# Reading an antibody interface on a bacterial glutamate uptake regulatory protein

The target is a bacterial glutamate uptake regulatory protein, possibly just one domain of it. The site combines a helix, neighboring strands and their connecting loops.

Target: MRKNGVILRQVALVDPKAVGLGETFFVAVRTSKHDDDWLTAFTEAVIAIPEILEVHRLTGDIDYLLKVQVGATAKFDRIYKNLISRISLYNVTSSLSMETIKSTTALKV

Starting antibody Fv: VH: QVQLVQSGAEVKKPGASVKLSCKASGYVSKNAYFHWVRQAPGQSLEWLGWILTSIRMTQYSQKFQDRVTITRDTSARTSYMELSSLRSGDTAVYFCARRELLDDYYVIQYWGKGTLVTVSS VL: DIQMTQSPDSLAVSLGERATINCKSSQSLLDDDDDEDYLAWYQQKPGQPPKVLIYWGSKRFSGVPDRFSASGSGTDFTLTISSLQAADVAVYYCHQDYTGPYTFGQGTKVEIK

Backbone model:
Amino acid sequence: MRKNGVILRQVALVDPKAVGLGETFFVAVRTSKHDDDWLTAFTEAVIAIPEILEVHRLTGDIDYLLKVQVGATAKFDRIYKNLISRISLYNVTSSLSMETIKSTTALKV
Amino acid sequence: QVQLVQSGAEVKKPGASVKLSCKASGYVSKNAYFHWVRQAPGQSLEWLGWILTSIRMTQYSQKFQDRVTITRDTSARTSYMELSSLRSGDTAVYFCARRELLDDYYVIQYWGKGTLVTVSS
Amino acid sequence: DIQMTQSPDSLAVSLGERATINCKSSQSLLDDDDDEDYLAWYQQKPGQPPKVLIYWGSKRFSGVPDRFSASGSGTDFTLTISSLQAADVAVYYCHQDYTGPYTFGQGTKVEIK
Repeated sequence: MRKNGVILRQVALVDPKAVGLGETFFVAVRTSKHDDDWLTAFTEAVIAIPEILEVHRLTGDIDYLLKVQVGATAKFDRIYKNLISRISLYNVTSSLSMETIKSTTALKV
Repeated sequence: QVQLVQSGAEVKKPGASVKLSCKASGYVSKNAYFHWVRQAPGQSLEWLGWILTSIRMTQYSQKFQDRVTITRDTSARTSYMELSSLRSGDTAVYFCARRELLDDYYVIQYWGKGTLVTVSS
Repeated sequence: DIQMTQSPDSLAVSLGERATINCKSSQSLLDDDDDEDYLAWYQQKPGQPPKVLIYWGSKRFSGVPDRFSASGSGTDFTLTISSLQAADVAVYYCHQDYTGPYTFGQGTKVEIK
């Protein structure tokens, strides 16, 4: 499987709380307009922030969903402040994850 | 200069709910935290929760998580705090407080005068 | 949760004398990214809301008299009033805003002896 390129890489799964990164924030971005300059700036901004683990462009009423992993609310505040200093955001909502019920990257193959 | 104006005193019976309001006057941005903090007679300050108004993100004290809801209006100038299933131990002055996200300091600098909620049978 | 413990619970000090209030957190409030302590001190007079005195562990807020000073880092913090005045009779609270739930110390009542 690894030799044939079916397996991309092997990683250890770490409990975020055990390494002091126990706060997960989901940030939903809605925008009525996606001009090229905005999208370029948004993409550069989120790539530059290592605490943003995932960014998904969605269909439907949410345009982008971000997953932010940090160890303290003050760190999220700093990340959000940095993000809005780089790019204009409209109609943004965020939720703190209260509990991770299930999280896996295992595929049923 | 920001001034926080809170709603008037409330008298409630056990088991009821109360919804308090807090409106920021003056120049405000959408990027701010409203905190809700209470103080029972002769007791310490007790944090209930906050809302980051630009993104409607909330966090609540674990003690109150099942009973408190913090919201804001569309203008982001007014925050509301609702406390359900009231009991006599909820008798307190309820403060709202505000921190501007973009200011150079990280502290709650604006406080309302507080709203007295009395819970009695 | 981060617990905040103040000492003493009350303090009686003669006018013009030094008042010292200690605050201890159950975990470090020093952020390893910005090297700031997320600790504030508030003054509350009877019938009034709290008023900020100190932020980032030691920095005086605008308009706070220089007789108020603060020191400490990590888990141990101190508020000092170098020369107590009548206007300083109040309850003083330390407060952490590093991570939620945000917590206050139990308060220290300062009175004139």

The helix presents T73, A74, K75, F76, D77, R78, Y80 and K81, while the strands contribute F25 and V92 through L96. Antibody residues are tagged VH or VL, and untagged residues belong to the target. Numbering is sequential along each chain rather than following an antibody scheme.

All structures and outcomes here come from computer prediction, not measurement. Each trial is compared with the baseline, the best design up to that point.

## Trial 1: VL D31E and VL G100L

VL D31, in CDR-L1, forms salt bridges with K75 and R78, and the backbone of VL G100, in CDR-L3, hydrogen-bonds to T73. The pair of substitutions underperforms badly in silico, and no reliable pose emerges. Glutamate keeps the charge, so crowding by leucine is a reasonable suspect, though neither change is isolated.

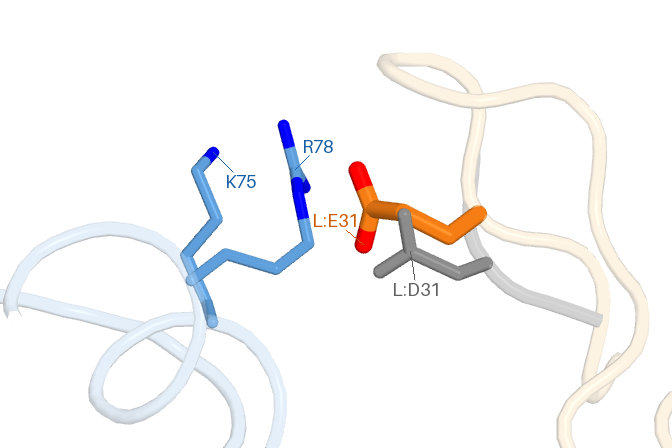
VL D31E near K75 and R78, with the old side chain gray, the new one orange and target residues blue. These views use one predicted model apiece and draw its polar contacts as dashes; the text counts only contacts that most of the models share.

## Trial 2: VH D103Q and VL D31Q

VH D103 grazes K81 from CDR-H3, while VL D31 pairs with K75 and R78. This variant ranks far lower and cannot be placed confidently. Removing acids beside basic residues may cost attraction, but the loss cannot be assigned to either position.

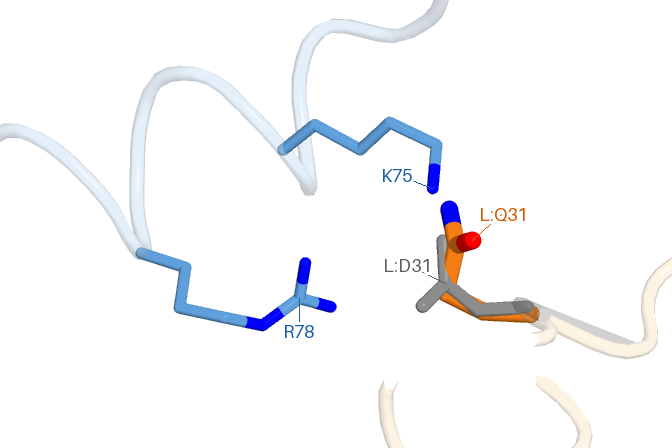
VL D31Q with K75 and R78, laid onto the earlier design's pose.

## Trial 3: VH L52F

VH L52, in CDR-H2, rests against Y80. Phenylalanine is inferior by the score and leaves the pose uncertain. The position may lack room for a rigid ring.

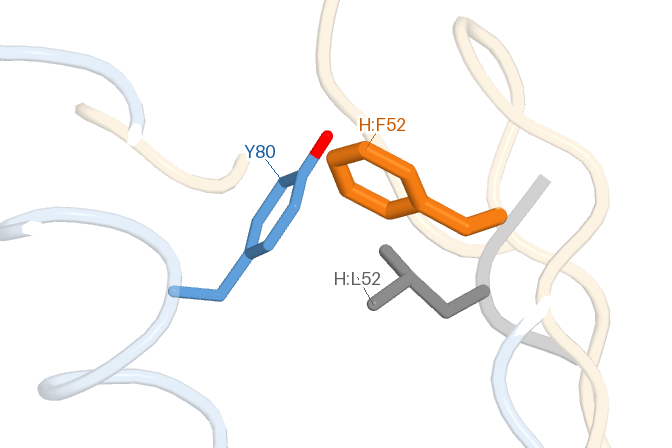
VH L52F beside Y80.

## Trial 4: VL Y102F

VL Y102, in CDR-L3, leans on T73. Without its hydroxyl, the modelled interaction gets stronger, and VL Y102F enters the baseline.

The ring still meets T73. Elsewhere, VH L101 gains contact with D77, and VL Y98 adds a backbone hydrogen bond to T73. The hydroxyl has no evident bonding partner on the target, so removing it plausibly lets the interface settle closer.

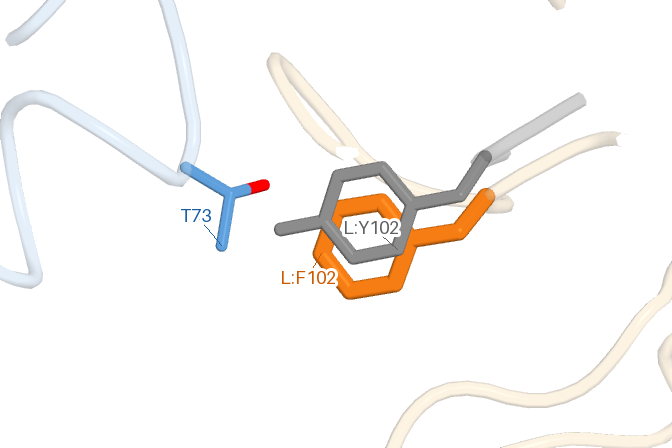
VL Y102F beside T73.

## Trial 5: VH I55T and VL D31Y

VH I55 contacts F76, Y80, V92, T93 and S94, and its backbone pairs with that of S94. VL D31 lies against K75 and bridges to both K75 and R78. The variant outperforms the baseline in silico, so both substitutions carry forward.

Threonine gives up F76 but keeps the other contacts and adds a hydrogen bond to S94, suiting a partly polar strand edge. Tyrosine retains contact with K75. VH N31 gains a hydrogen bond to Y80, and VH M57 reaches S95.

The VL D31 salt bridges disappear, along with those from VL D32 to K75 and VL D33 to R78. They are apparently dispensable here, although credit for the gain cannot be divided.

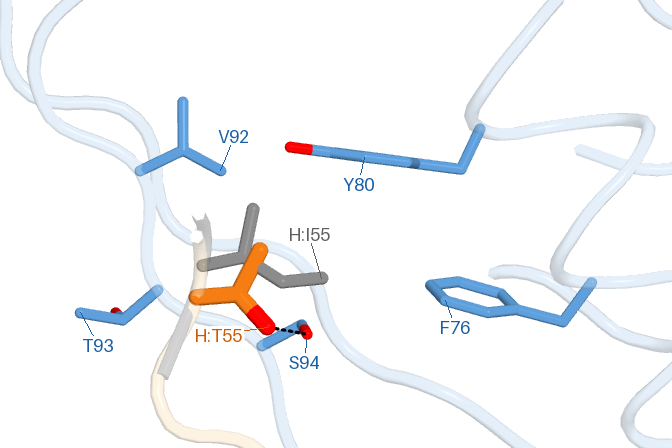
VH I55T among F76, Y80, V92, T93 and S94.

## Trial 6: VH Y33F, VH R99H and VL D34G

VH Y33 hydrogen-bonds to D77, VH R99 forms a salt bridge with it, and VL D34 pairs with R78. The combination is computed to be strongly unfavorable, with no dependable pose. Phenylalanine lacks the hydroxyl, histidine is mostly neutral and glycine has no side chain, so the helix probably loses too many polar partners at once.

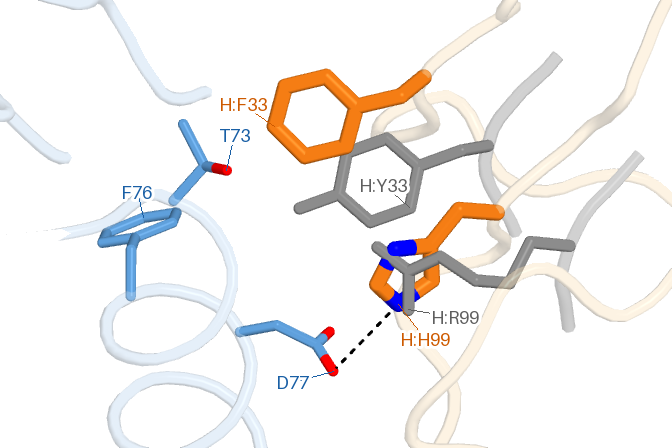
VH Y33F and VH R99H near T73, F76 and D77.

## Trial 7: VH M57A

VH M57, in CDR-H2, spreads across F25, F76, S94 and S95. With alanine, the modelled interaction gets much weaker.

Only the S94 contact survives. Methionine's long, flexible side chain likely covers a hydrophobic patch that a methyl group cannot reach, and this substitution alone accounts for the drop.

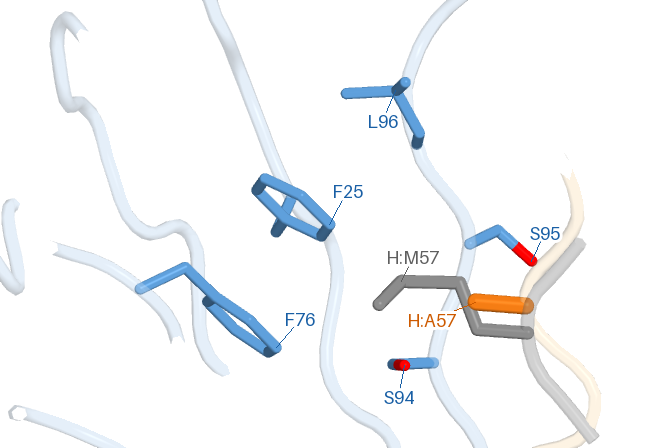
VH M57A with F25, F76, S94, S95 and L96.

## Trial 8: VH S54P, VL K59T and VL T99V

VH S54 hydrogen-bonds to Y80, and VL K59 has no consistent target contact. VL T99 touches A72 and hydrogen-bonds to both the side chain and backbone of T73. The variant ranks lower.

Proline merely rests on Y80, VL T59 stays out of contact, and valine meets E23 and A72 without bonding to T73. Hydrogen bonds from VH N31 to Y80, VL Y98 to A74 and VL G100 to T73 also vanish. These losses probably outweigh gains such as VH M57 reaching L96.

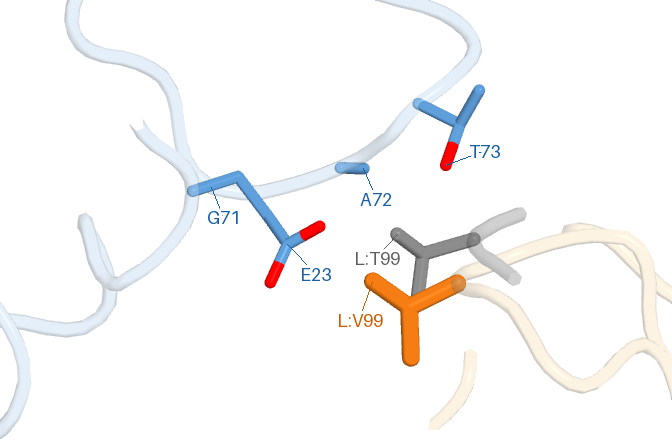
VL T99V near E23, G71, A72 and T73.

## Trial 9: VH T55V, VL W56Y and VL D97E

VH T55 sits against Y80 and the V92–S94 strand, hydrogen-bonding to S94. VL W56 only brushes R78, as VL D97 does A74. The result is far inferior by the score and has no trustworthy pose. Valine lacks threonine's hydroxyl, but the earlier isoleucine docks without one, so the companion substitutions may well contribute.

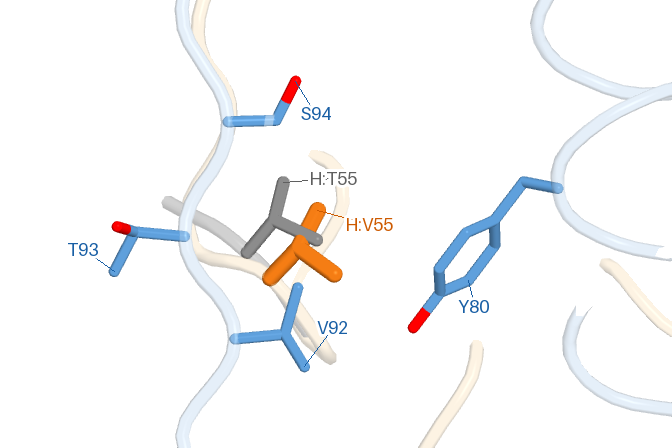
VH T55V with Y80, V92, T93 and S94.

## Trial 10: VH Y33H, VH I108L and VL Y98L

VH Y33 contacts and hydrogen-bonds to D77, while VH I108 makes no lasting target contact. VL Y98 touches A72 and pairs its backbone with T73 and A74. This set is computed to be favorable and becomes the baseline.

Histidine preserves the D77 hydrogen bond, and VH L108 remains away from the target. VL L98 keeps A72 and the A74 backbone bond, though not the one to T73. New packing joins VH N31 to I84, VH W50 to T73 and VH M57 to L96, while the VH R99 salt bridge to D77 is among the losses. Smaller side chains may allow a snugger fit, but no substitution earns individual credit.

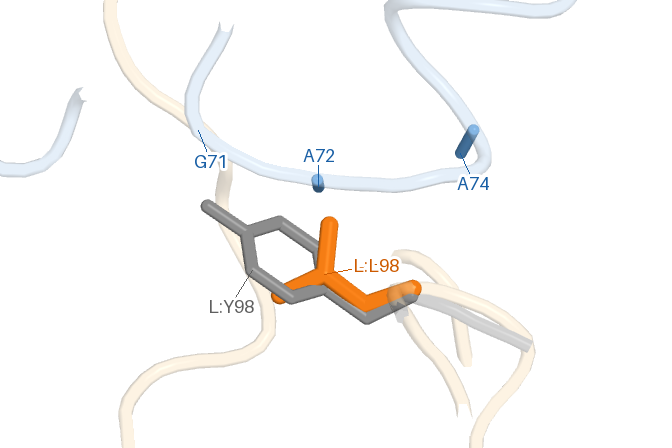
VL Y98L beside G71, A72 and A74.

## Trial 11: VL T99L

VL T99 still touches A72 and hydrogen-bonds to T73. Leucine underperforms in silico.

Like valine, it contacts E23 and A72 but forms no hydrogen bond to T73. Because this change comes alone, it strengthens the inference that the hydroxyl matters more than added hydrophobic contact.

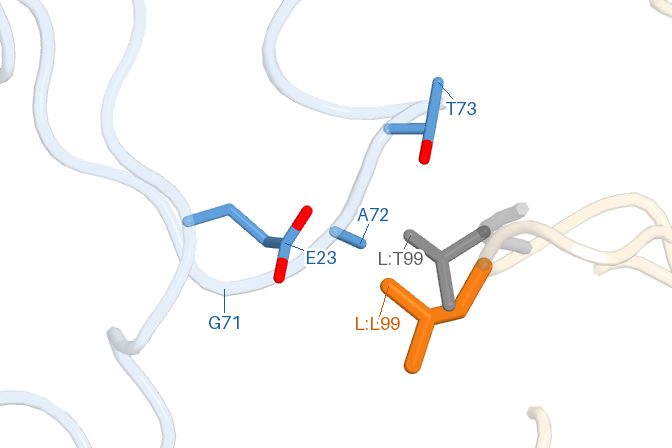
VL T99L near E23, G71, A72 and T73.

## Trial 12: VH L52F and VL Y38N

VH L52 now just skims F76 and S94. VL Y38 lies against A74 and hydrogen-bonds to R78. Together, the substitutions rank far lower, without a credible pose. Phenylalanine is already unfavorable alone on an earlier baseline, and asparagine may be too short to replace tyrosine's contacts.

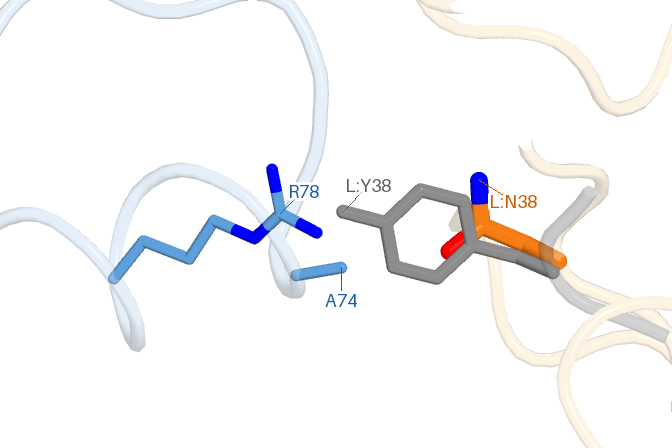
VL Y38N with A74 and R78, laid onto the earlier design's pose.

## Trial 13: VH L52Q and VL Y31R

VH L52 makes light contact with F76 and S94, while VL Y31 touches G71 and K75 and hydrogen-bonds to the G71 backbone. The modelled interaction weakens sharply, and the pose is unresolved. Arginine could be repelled by K75 and R78, and glutamine may fit leucine's space poorly.

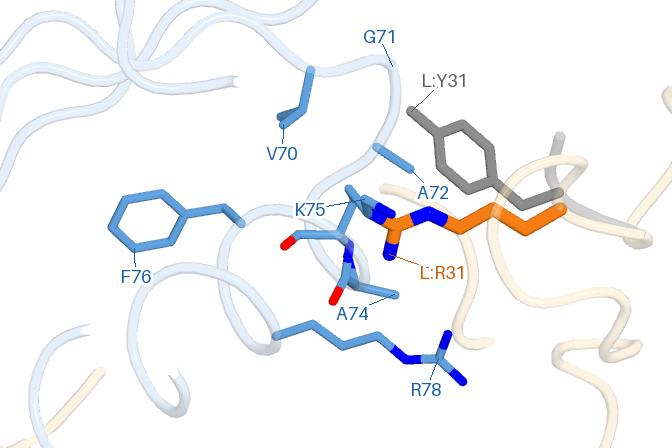
VL Y31R near G71, K75 and R78, laid onto the earlier design's pose.

## Trial 14: VH H33V, VH S54G and VL G100L

VH H33 hydrogen-bonds to D77, VH S54 to Y80, and the VL G100 backbone to T73. The variant falls far below the baseline by the score, with no convincing placement. Valine and glycine cannot supply the side-chain hydrogen bonds, and leucine may again crowd CDR-L3.

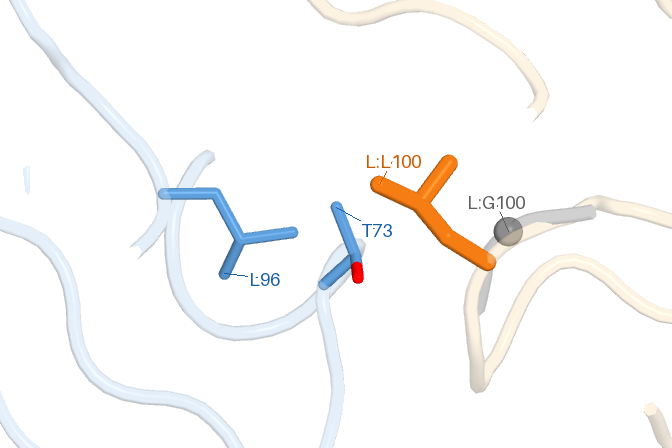
VL G100L near T73 and L96.

## Trial 15: VH K30W, VH H33K and VL W56Q

VH K30 grazes L89 and Y90, VH H33 bonds to D77, and VL W56 brushes R78. The combination is computed to be highly unfavorable and yields no reliable pose. Lysine could in principle pair with D77, so the contacts offer no clear explanation.

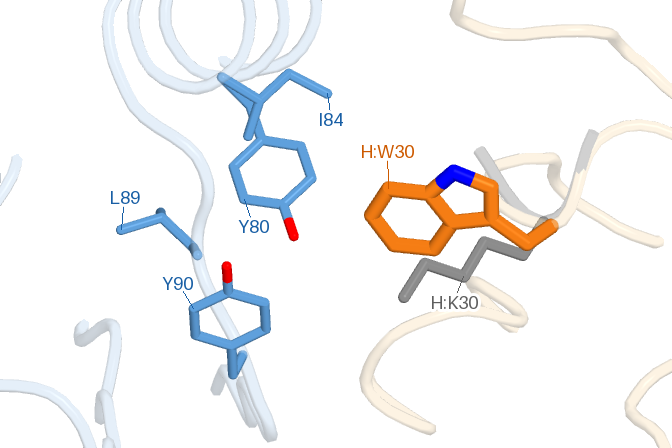
VH K30W near Y80, I84, L89 and Y90.

## What this target wants from a binder

The best design comes from trial 10. It carries VH Y33H, VH I55T, VH I108L, VL D31Y, VL Y98L and VL Y102F. It ranks far higher than the start, and its predicted interface is moderately confident.

Final sequence: VH: QVQLVQSGAEVKKPGASVKLSCKASGYVSKNAHFHWVRQAPGQSLEWLGWILTSTRMTQYSQKFQDRVTITRDTSARTSYMELSSLRSGDTAVYFCARRELLDDYYVLQYWGKGTLVTVSS VL: DIQMTQSPDSLAVSLGERATINCKSSQSLLYDDDDEDYLAWYQQKPGQPPKVLIYWGSKRFSGVPDRFSASGSGTDFTLTISSLQAADVAVYYCHQDLTGPFTFGQGTKVEIK

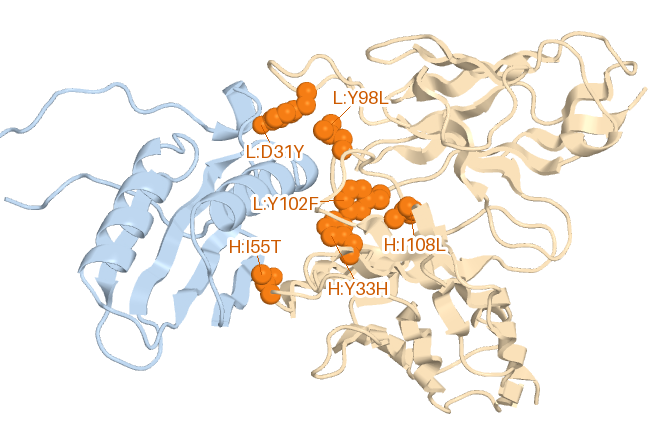
The final complex, with the target pale blue, the binder pale orange and side chains that differ from the start as orange spheres.

Single substitutions give the clearest guidance. The predictions favor a long hydrophobic side chain at VH M57 over F25 and F76, a small hydroxyl at VL T99 facing T73, and phenylalanine over tyrosine at VL 102. They also prefer leucine to phenylalanine at VH 52.

Combined substitutions more tentatively favor hydrogen-bonding side chains at VH 33 for D77, VH 54 for Y80 and VH 55 for S94. The best model also places tyrosines at VL 31 and VL 38 beside K75 and R78, with VL D34 pairing with R78 and VH D104 with K81.

By these predictions, avoid shortening VH M57 or making VL T99 nonpolar, and be wary of bulk at VL G100 or positive charge at VL 31. Both later improvements shed salt bridges, so close packing and well-placed hydrogen bonds appear to matter more than maximizing charge pairs.